# Substitutions in a minibinder against a phospholipase A2 domain-containing protein from Bacillales

Target sequence: MGNYGKYCGKGNKGGTAIDDLDRACKAHDACFLGMFNVSEKNKKCNIAFVSKLLPIVQKTSITSYKGIYARGALKIFSKNT

Starting binder sequence: QPEEELSPLEIAIIMLEDTLELIKNLSRSDKKKGKKNFKKIFKNIMKDSPKEEKEFFEKYMEDSFKKALKEKPKNQ

In silico complex, binder last:
């Protein structure tokens, strides 16, 4: 994924997450760091991420940067397992 | 099998097609707003991609939004 905030996308910048979407990405990053390269663990992290994305997409505009990014992430992480 | 990692180009195409579906019934003004913000996302996603992939996607994206902007909202 491309970058959003501190934790969404390639290259973790560290520091305080900028909002709820960035916090969801931070939690997803941490989930991956706690697991070793197994498909089941990746699916668990993605399921948790998707559950955090749902309320975010419901409260963001489909034309805003944040809204487009969150919906794209939802599509990618709910379909690519 | 580990999940395959999606390339920046594949990610951009998925997000473009999703955005086009989501905005198809919006006004022309709202479609333009969506295009503007999507372009910022695309440039971020593909910033390190080969020039040829960026140019291919940018043409595909522009053609897709051109078509979407010509389509009248069904409920207007």

All structures and binding effects are predictions drawn from computer-generated interfaces, not measurements.

## Aspartate 18 to serine, leucine 26 to lysine

If the binder takes Ser18 and Lys26, predicted binding falls sharply, so the starting sequence remains the working design. Asp18, on the binder's first helix, forms a salt bridge with target Lys75, and loop residue Leu26 lies against target Ile62. Serine gives up the charge pairing and lysine brings a charge toward a hydrocarbon side chain. Either could contribute, but the candidate has no reliable pose to inspect.

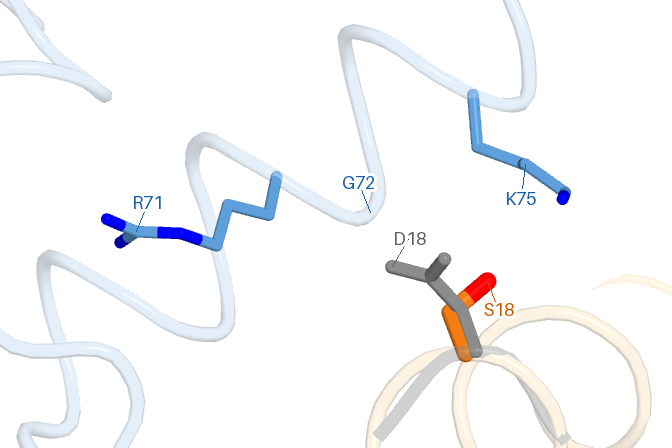
Aspartate 18 to serine, overlaid on the earlier pose near target Arg71, Gly72 and Lys75, with the old side chain gray, the new one orange and target residues blue. Only one of the repeated predictions is pictured each time, with dashes for its possible hydrogen bonds; some don't hold up in repeat predictions, and the text doesn't count them.

## Lysine 40 to arginine, isoleucine 45 to histidine

This pair greatly reduces predicted binding and is discarded. In the working design, second-helix residues Lys40 and Ile45 rest on target Tyr65 and Gly2, respectively. Arginine's broad tip or histidine's rigid ring may fit poorly, although the complex is too uncertain to tell.

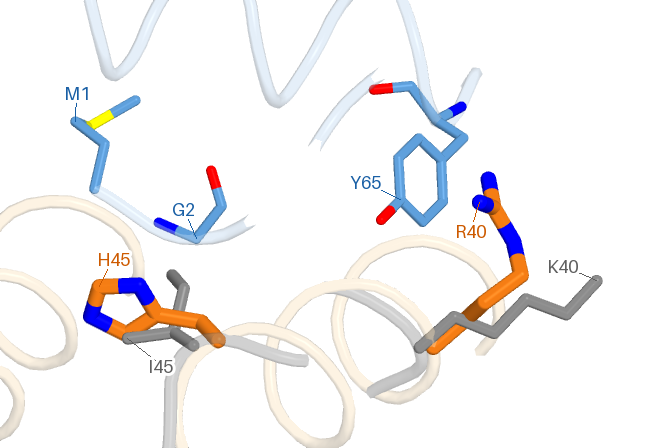
Isoleucine 45 to histidine and lysine 40 to arginine, overlaid on the earlier pose beside target Met1, Gly2 and Tyr65.

## Isoleucine 11 to phenylalanine, methionine 15 to tyrosine, threonine 19 to isoleucine

For this candidate, predicted affinity declines steeply, and it is dropped. Binder Ile11 and Met15 both cover target Met1 and Ile76, with Met15 also meeting Gly72, while binder Thr19 only grazes target Ile68. No dependable pose emerges. Aromatic rings may crowd a patch already filled by more compact or flexible side chains.

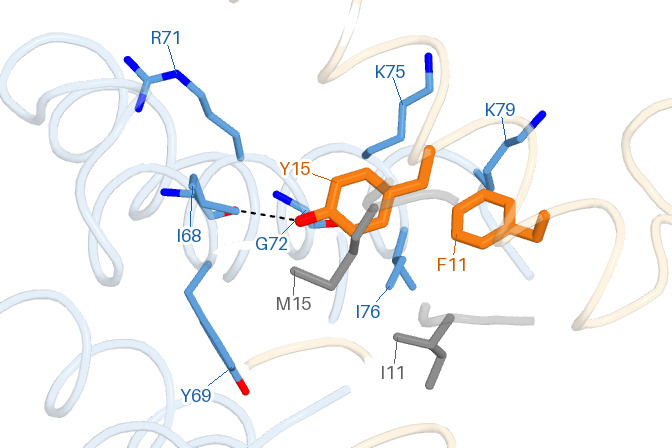
Methionine 15 to tyrosine and isoleucine 11 to phenylalanine, with target residues including Ile68, Gly72, Lys75 and Ile76.

## Aspartate 18 to valine, phenylalanine 38 to tryptophan

With Val18 and Trp38, modelled binding is far lower, and the working design stays. Valine cannot reproduce Asp18's salt bridge to target Lys75, and tryptophan enlarges the second-helix ring that lies on target Ile68. Without a trustworthy pose, neither can be singled out.

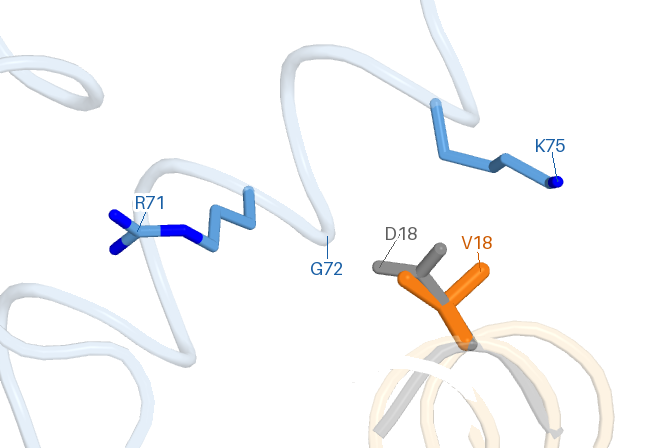
Aspartate 18 to valine, overlaid on the earlier pose near target Arg71, Gly72 and Lys75.

## Leucine 22 to asparagine, lysine 33 to leucine

If Asn22 and Leu33 are introduced, predicted binding goes up, and this candidate becomes the working design. Binder position 22, on the first helix, shifts from target Arg71 to Ile62. Leu33, on the second, keeps lysine's contact with target Thr63 and may suit its methyl group better.

Elsewhere, binder Ile14 gains contact with target Ile76, and binder Thr19 with target Ile68. Binder Asn44 leaves target Asn3 to hydrogen-bond with Tyr65. The benefit may reflect this broader resettling and cannot be assigned to one substitution.

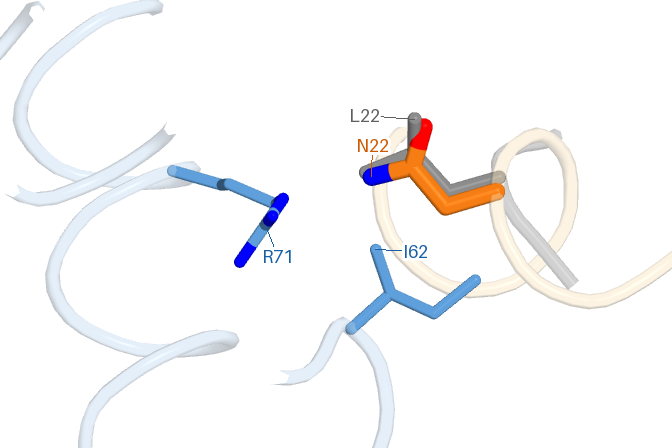
Leucine 22 to asparagine, with target Ile62 and Arg71.

## Glutamate 17 to lysine, aspartate 30 to glutamate

These substitutions leave predicted binding about as it was and are not kept. Binder position 17 has no lasting target contact with either charge, and position 30 only brushes target Thr63 at either length. Binder Ile14 loses target Ile76, and binder Asn44 its bond to target Tyr65, at no apparent cost.

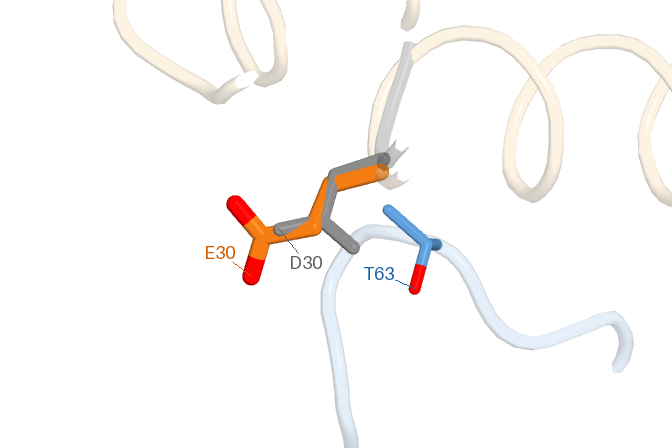
Aspartate 30 to glutamate, with target Thr63.

## Glutamine 1 to arginine, threonine 19 to arginine, leucine 33 to lysine

For this candidate, computed affinity declines heavily, and it is set aside. Binder Gln1 scarcely meets target Val38, whereas Thr19 and Leu33 sit against target Ile68 and Thr63. The pose is unresolved. Lys33 was compatible with the starting complex, so a bulky charge facing Ile68 is a plausible, unproven cause.

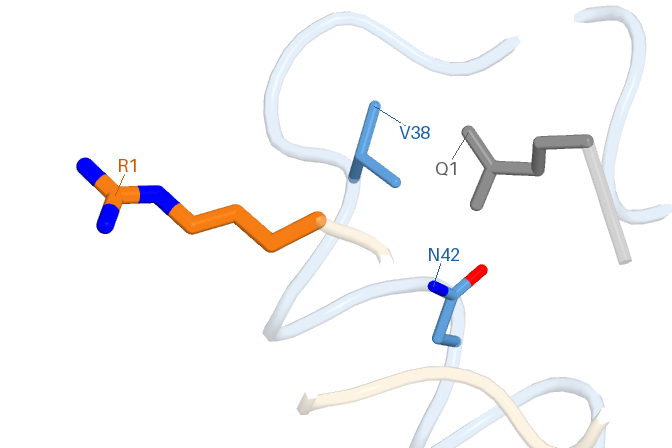
Glutamine 1 to arginine, overlaid on the earlier pose near target Val38 and Asn42.

## Isoleucine 14 to tryptophan, leucine 33 to serine, asparagine 37 to isoleucine

With Trp14, Ser33 and Ile37, predicted binding is lower, so the working design is unchanged. Binder Trp14 keeps target Lys75 and Ile76 and adds Lys79, but the short Ser33 hardly reaches target Thr63. Ile37 retains target Ser64 and Tyr65 and gains Ile68, yet lacks the amide that hydrogen-bonded to the Thr63 backbone.

Binder Thr19 and Phe38 also lose target Ile68, and binder Ile41 loses target Tyr69. A looser hold around Thr63 may outweigh the added contacts.

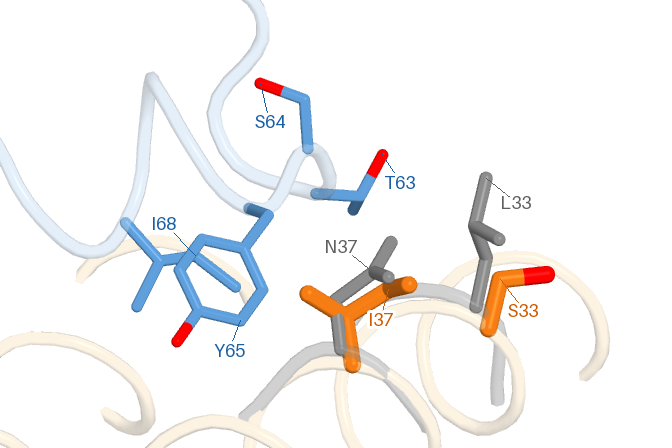
Asparagine 37 to isoleucine and leucine 33 to serine, with target Thr63, Ser64, Tyr65 and Ile68.

## Glutamate 3 to aspartate, aspartate 18 to tryptophan, leucine 26 to alanine

If Asp3, Trp18 and Ala26 are applied, predicted binding stays flat, and none is retained. Binder position 3 remains out of contact. Trp18 trades the salt bridge for packing along target Arg71 and Lys75, whose long side chains can support a ring, so the charge pair appears dispensable here. Ala26 withdraws from target Ile62, which binder Ile23 now covers, while binder Ile14 loses target Lys75 and Ile76.

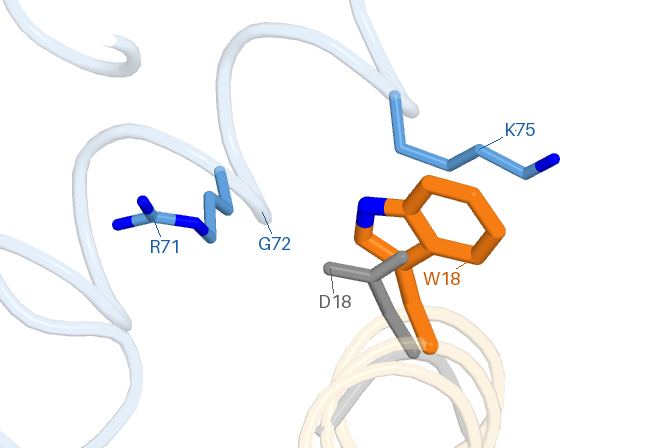
Aspartate 18 to tryptophan, with target Arg71, Gly72 and Lys75.

## Glutamate 4 to isoleucine, aspartate 30 to tyrosine, asparagine 44 to methionine

This combination severely reduces predicted binding and is discarded. Binder Glu4 has no stable target contact and Asp30 just skims target Thr63, but Asn44 hydrogen-bonds to target Tyr65. Methionine is poorly suited to that role, which may matter, although no credible pose is available to check.

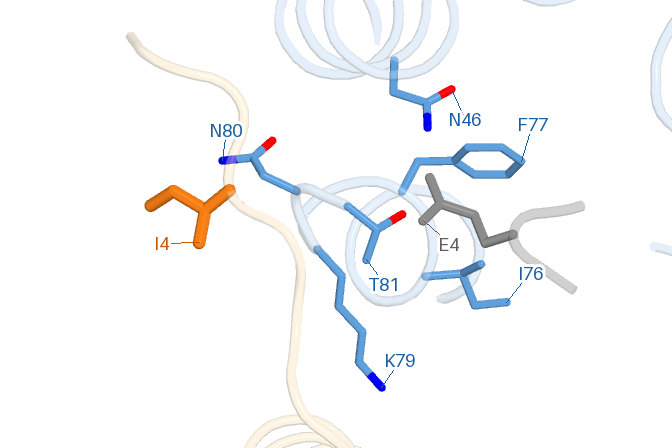
Glutamate 4 to isoleucine, overlaid on the earlier pose near target residues including Ile76, Phe77 and Lys79.

## Glutamine 1 to tryptophan, asparagine 37 to threonine

For this candidate, modelled affinity holds steady, and the working design stays. Binder Trp1 moves from glutamine's faint contact with target Val38 to lie against Cys8, Gly9, Cys25, Phe49, Tyr69 and Phe77. Thr37 preserves the hydrogen bond to the target's Thr63 backbone and packs on Thr63, Ser64, Tyr65 and Ile68.

Binder Ile11, Phe38 and Ile41 lose target Ile76, Ile68 and Tyr69, respectively, which may cancel any gain.

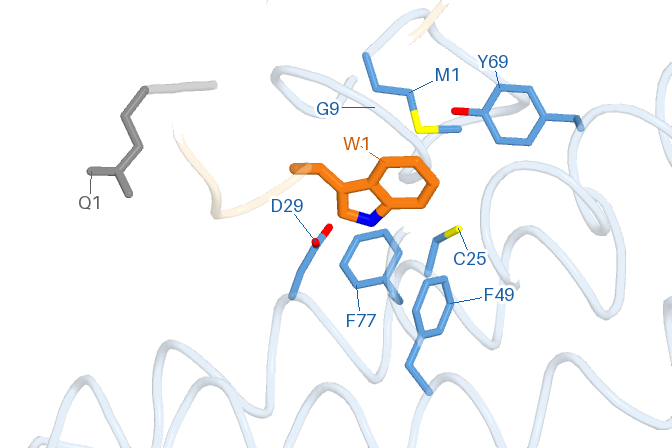
Glutamine 1 to tryptophan, with the old binder overlaid on the new pose and target residues including Cys25, Phe49, Tyr69 and Phe77.

## Glutamate 3 to serine, phenylalanine 42 to alanine, asparagine 44 to serine

With Ser3, Ala42 and Ser44, predicted binding is higher, and this candidate becomes the working design. Binder positions 3 and 42 make no persistent target contact before or after. Ser44 hydrogen-bonds to the backbone of target Asn3, replacing asparagine's bond to Tyr65, and binder Asp48 gains a salt bridge with target Lys10.

Binder Ile14, Thr19 and Asn22 give up target Ile76, Ile68 and Ile62, respectively. The smaller side chains may let the second helix settle against the target's N-terminal loop, but their effects are not separable.

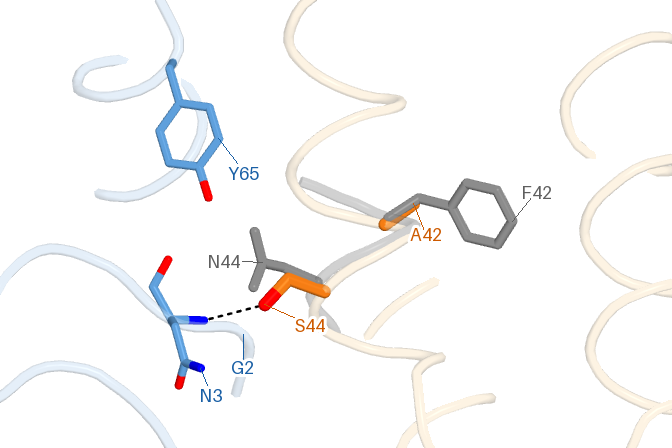
Asparagine 44 to serine and phenylalanine 42 to alanine, with target Gly2, Asn3 and Tyr65.

## Isoleucine 14 to threonine, leucine 26 to glutamine, isoleucine 45 to glutamine

If Thr14, Gln26 and Gln45 are applied, computed binding stays level, and they are not adopted. Binder position 14 shifts from target Lys75 to Ile76, and Gln26 still meets target Ile62. Gln45 exchanges packing on target Gly2 for contact with Met1 and hydrogen bonds to the backbone of both. These positions apparently tolerate uncharged polar groups.

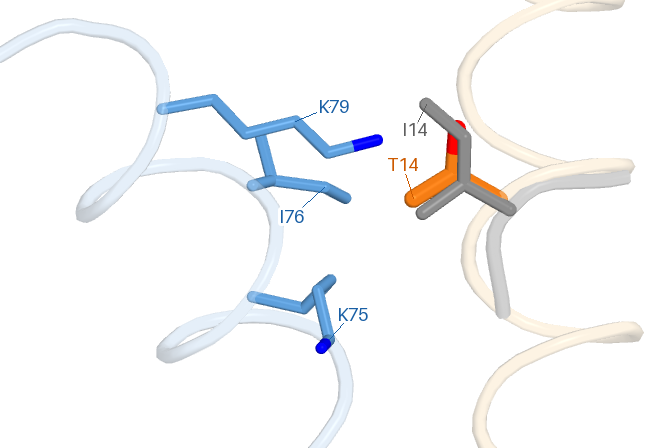
Isoleucine 14 to threonine, with target Lys75, Ile76 and Lys79.

## Aspartate 18 to glutamate, isoleucine 41 to glutamate, isoleucine 45 to methionine

These substitutions cut predicted binding drastically and are dropped. Binder Asp18 rests on target Lys75 and Ile45 on target Gly2, while Ile41 nestles among target Tyr65, Ile68 and Tyr69. Burying a carboxylate in that hydrophobic cluster is the likeliest problem, though the candidate has no dependable pose to confirm it.

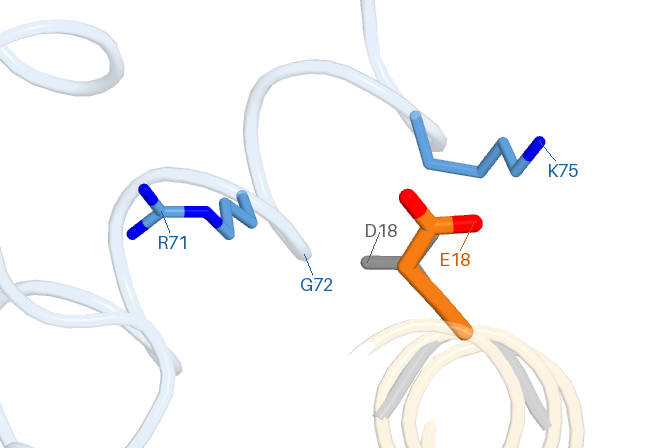
Aspartate 18 to glutamate, overlaid on the earlier pose near target Arg71, Gly72 and Lys75.

## Asparagine 25 to histidine, glutamate 52 to serine

For this candidate, predicted affinity is essentially unchanged, and the working design stands. Binder positions 25, in a loop, and 52, on the third helix, engage the target neither before nor after, which probably explains their indifference.

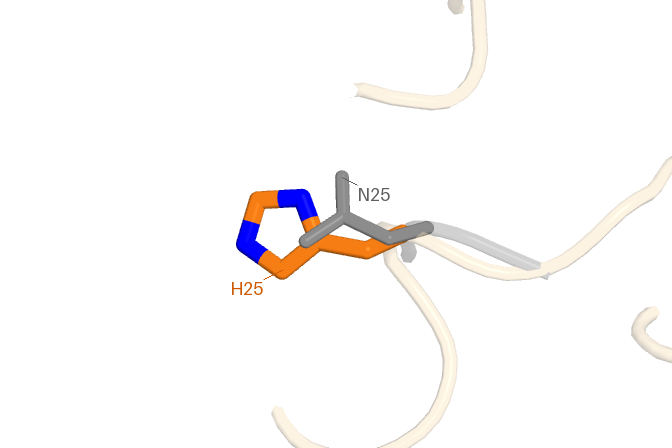
Asparagine 25 to histidine, with no target residue close enough to draw.

## Glutamate 17 to lysine, aspartate 30 to glutamate, on the updated design

With Lys17 and Glu30, modelled binding is again steady, and neither is kept. Binder position 17 still has no regular target partner, and position 30 remains at the fringe of target Thr63.

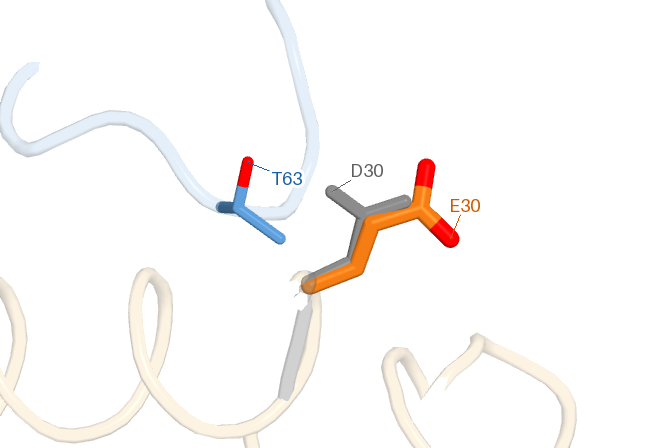
Aspartate 30 to glutamate, with target Thr63.

## Isoleucine 11 to threonine, threonine 19 to leucine, tyrosine 60 to leucine

If Thr11, Leu19 and Leu60 are introduced, predicted binding stays flat, so the working design remains. Binder Thr11, branched like isoleucine, keeps target Met1 and Ile76. Leu19 turns a glancing contact with target Ile68 into packing, without net benefit. Position 60, on the binder's third helix, stays out of contact.

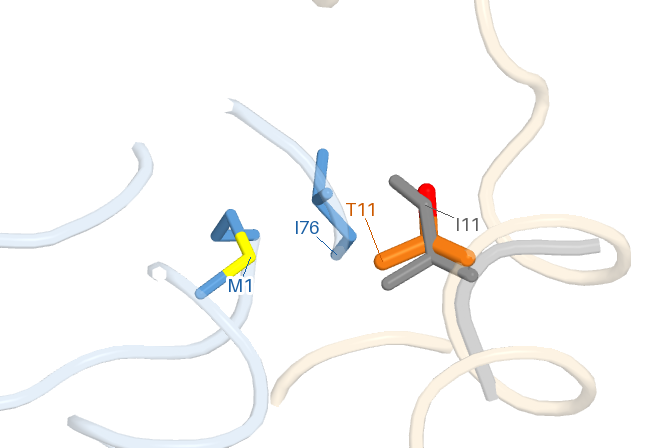
Isoleucine 11 to threonine, with target Met1 and Ile76.

## Aspartate 30 to glutamate, lysine 66 to glutamate

This pair leaves computed binding much as it was and is not retained. Binder Glu30, like aspartate, only grazes target Thr63, and third-helix position 66 has no target partner with either charge. The salt bridge from binder Asp48 to target Lys10 disappears, suggesting that it is not essential.

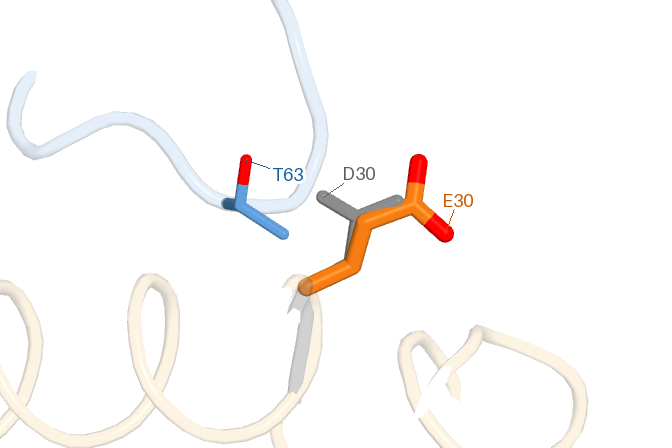
Aspartate 30 to glutamate, with target Thr63.

## Leucine 6 to phenylalanine, isoleucine 23 to lysine, isoleucine 41 to leucine

For this candidate, predicted affinity declines, and it is set aside. Binder Phe6 packs against target Ile76, which leucine only brushed, and both it and binder Ile14 reach target Lys79. Lys23 stays marginal to target Ile62, and Leu41 keeps target Tyr65, Ile68 and Tyr69. These contacts do not explain the decline.

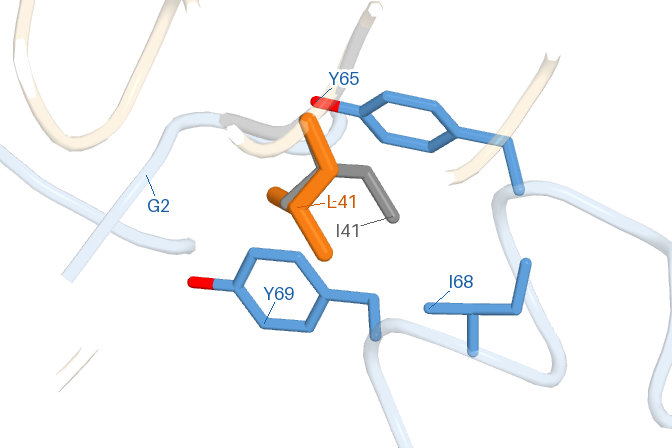
Isoleucine 41 to leucine, with target Gly2, Tyr65, Ile68 and Tyr69.

## Resulting design

The best design carries Ser3, Asn22, Leu33, Ala42 and Ser44. Its interface is confidently modelled, and it is predicted to bind better than the starting sequence.

Final binder sequence: QPSEELSPLEIAIIMLEDTLENIKNLSRSDKKLGKKNFKKIAKSIMKDSPKEEKEFFEKYMEDSFKKALKEKPKNQ

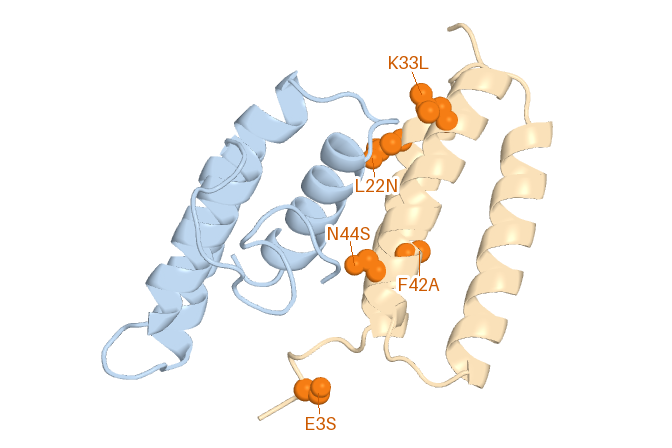
The whole final complex, with the target pale blue, the binder pale orange and side chains that differ from the start as orange spheres.

## What the target wants from a binder

The predictions favor a largely hydrophobic face spread over two binder helices. On the first, Ile11 (or threonine) and Met15 cover target Met1 and Ile76, while Ile14 and Asp18 lie along target Lys75. Position 18 also accepts tryptophan, so it need not be acidic. On the second, Phe38 meets target Ile68, Lys40 meets Tyr65, and Ile41 fills the cluster of Tyr65, Ile68 and Tyr69. Both candidates that replace Ile41 fare worse.

At the edges, the predictions favor Leu33 against target Thr63 and small polar side chains that can hydrogen-bond to the target backbone: asparagine or threonine at 37 for Thr63, and serine at 44 for Asn3. Isoleucine or glutamine at 45 suits the target's Gly2 region.

The changes to avoid are charges at binder positions 19 and 41, larger aromatics at 11, 15 and 38, and nonpolar residues at 37 and 44. Each was tested only alongside other substitutions, so these cautions are inferences. Extra contacts alone do not reliably improve predicted binding.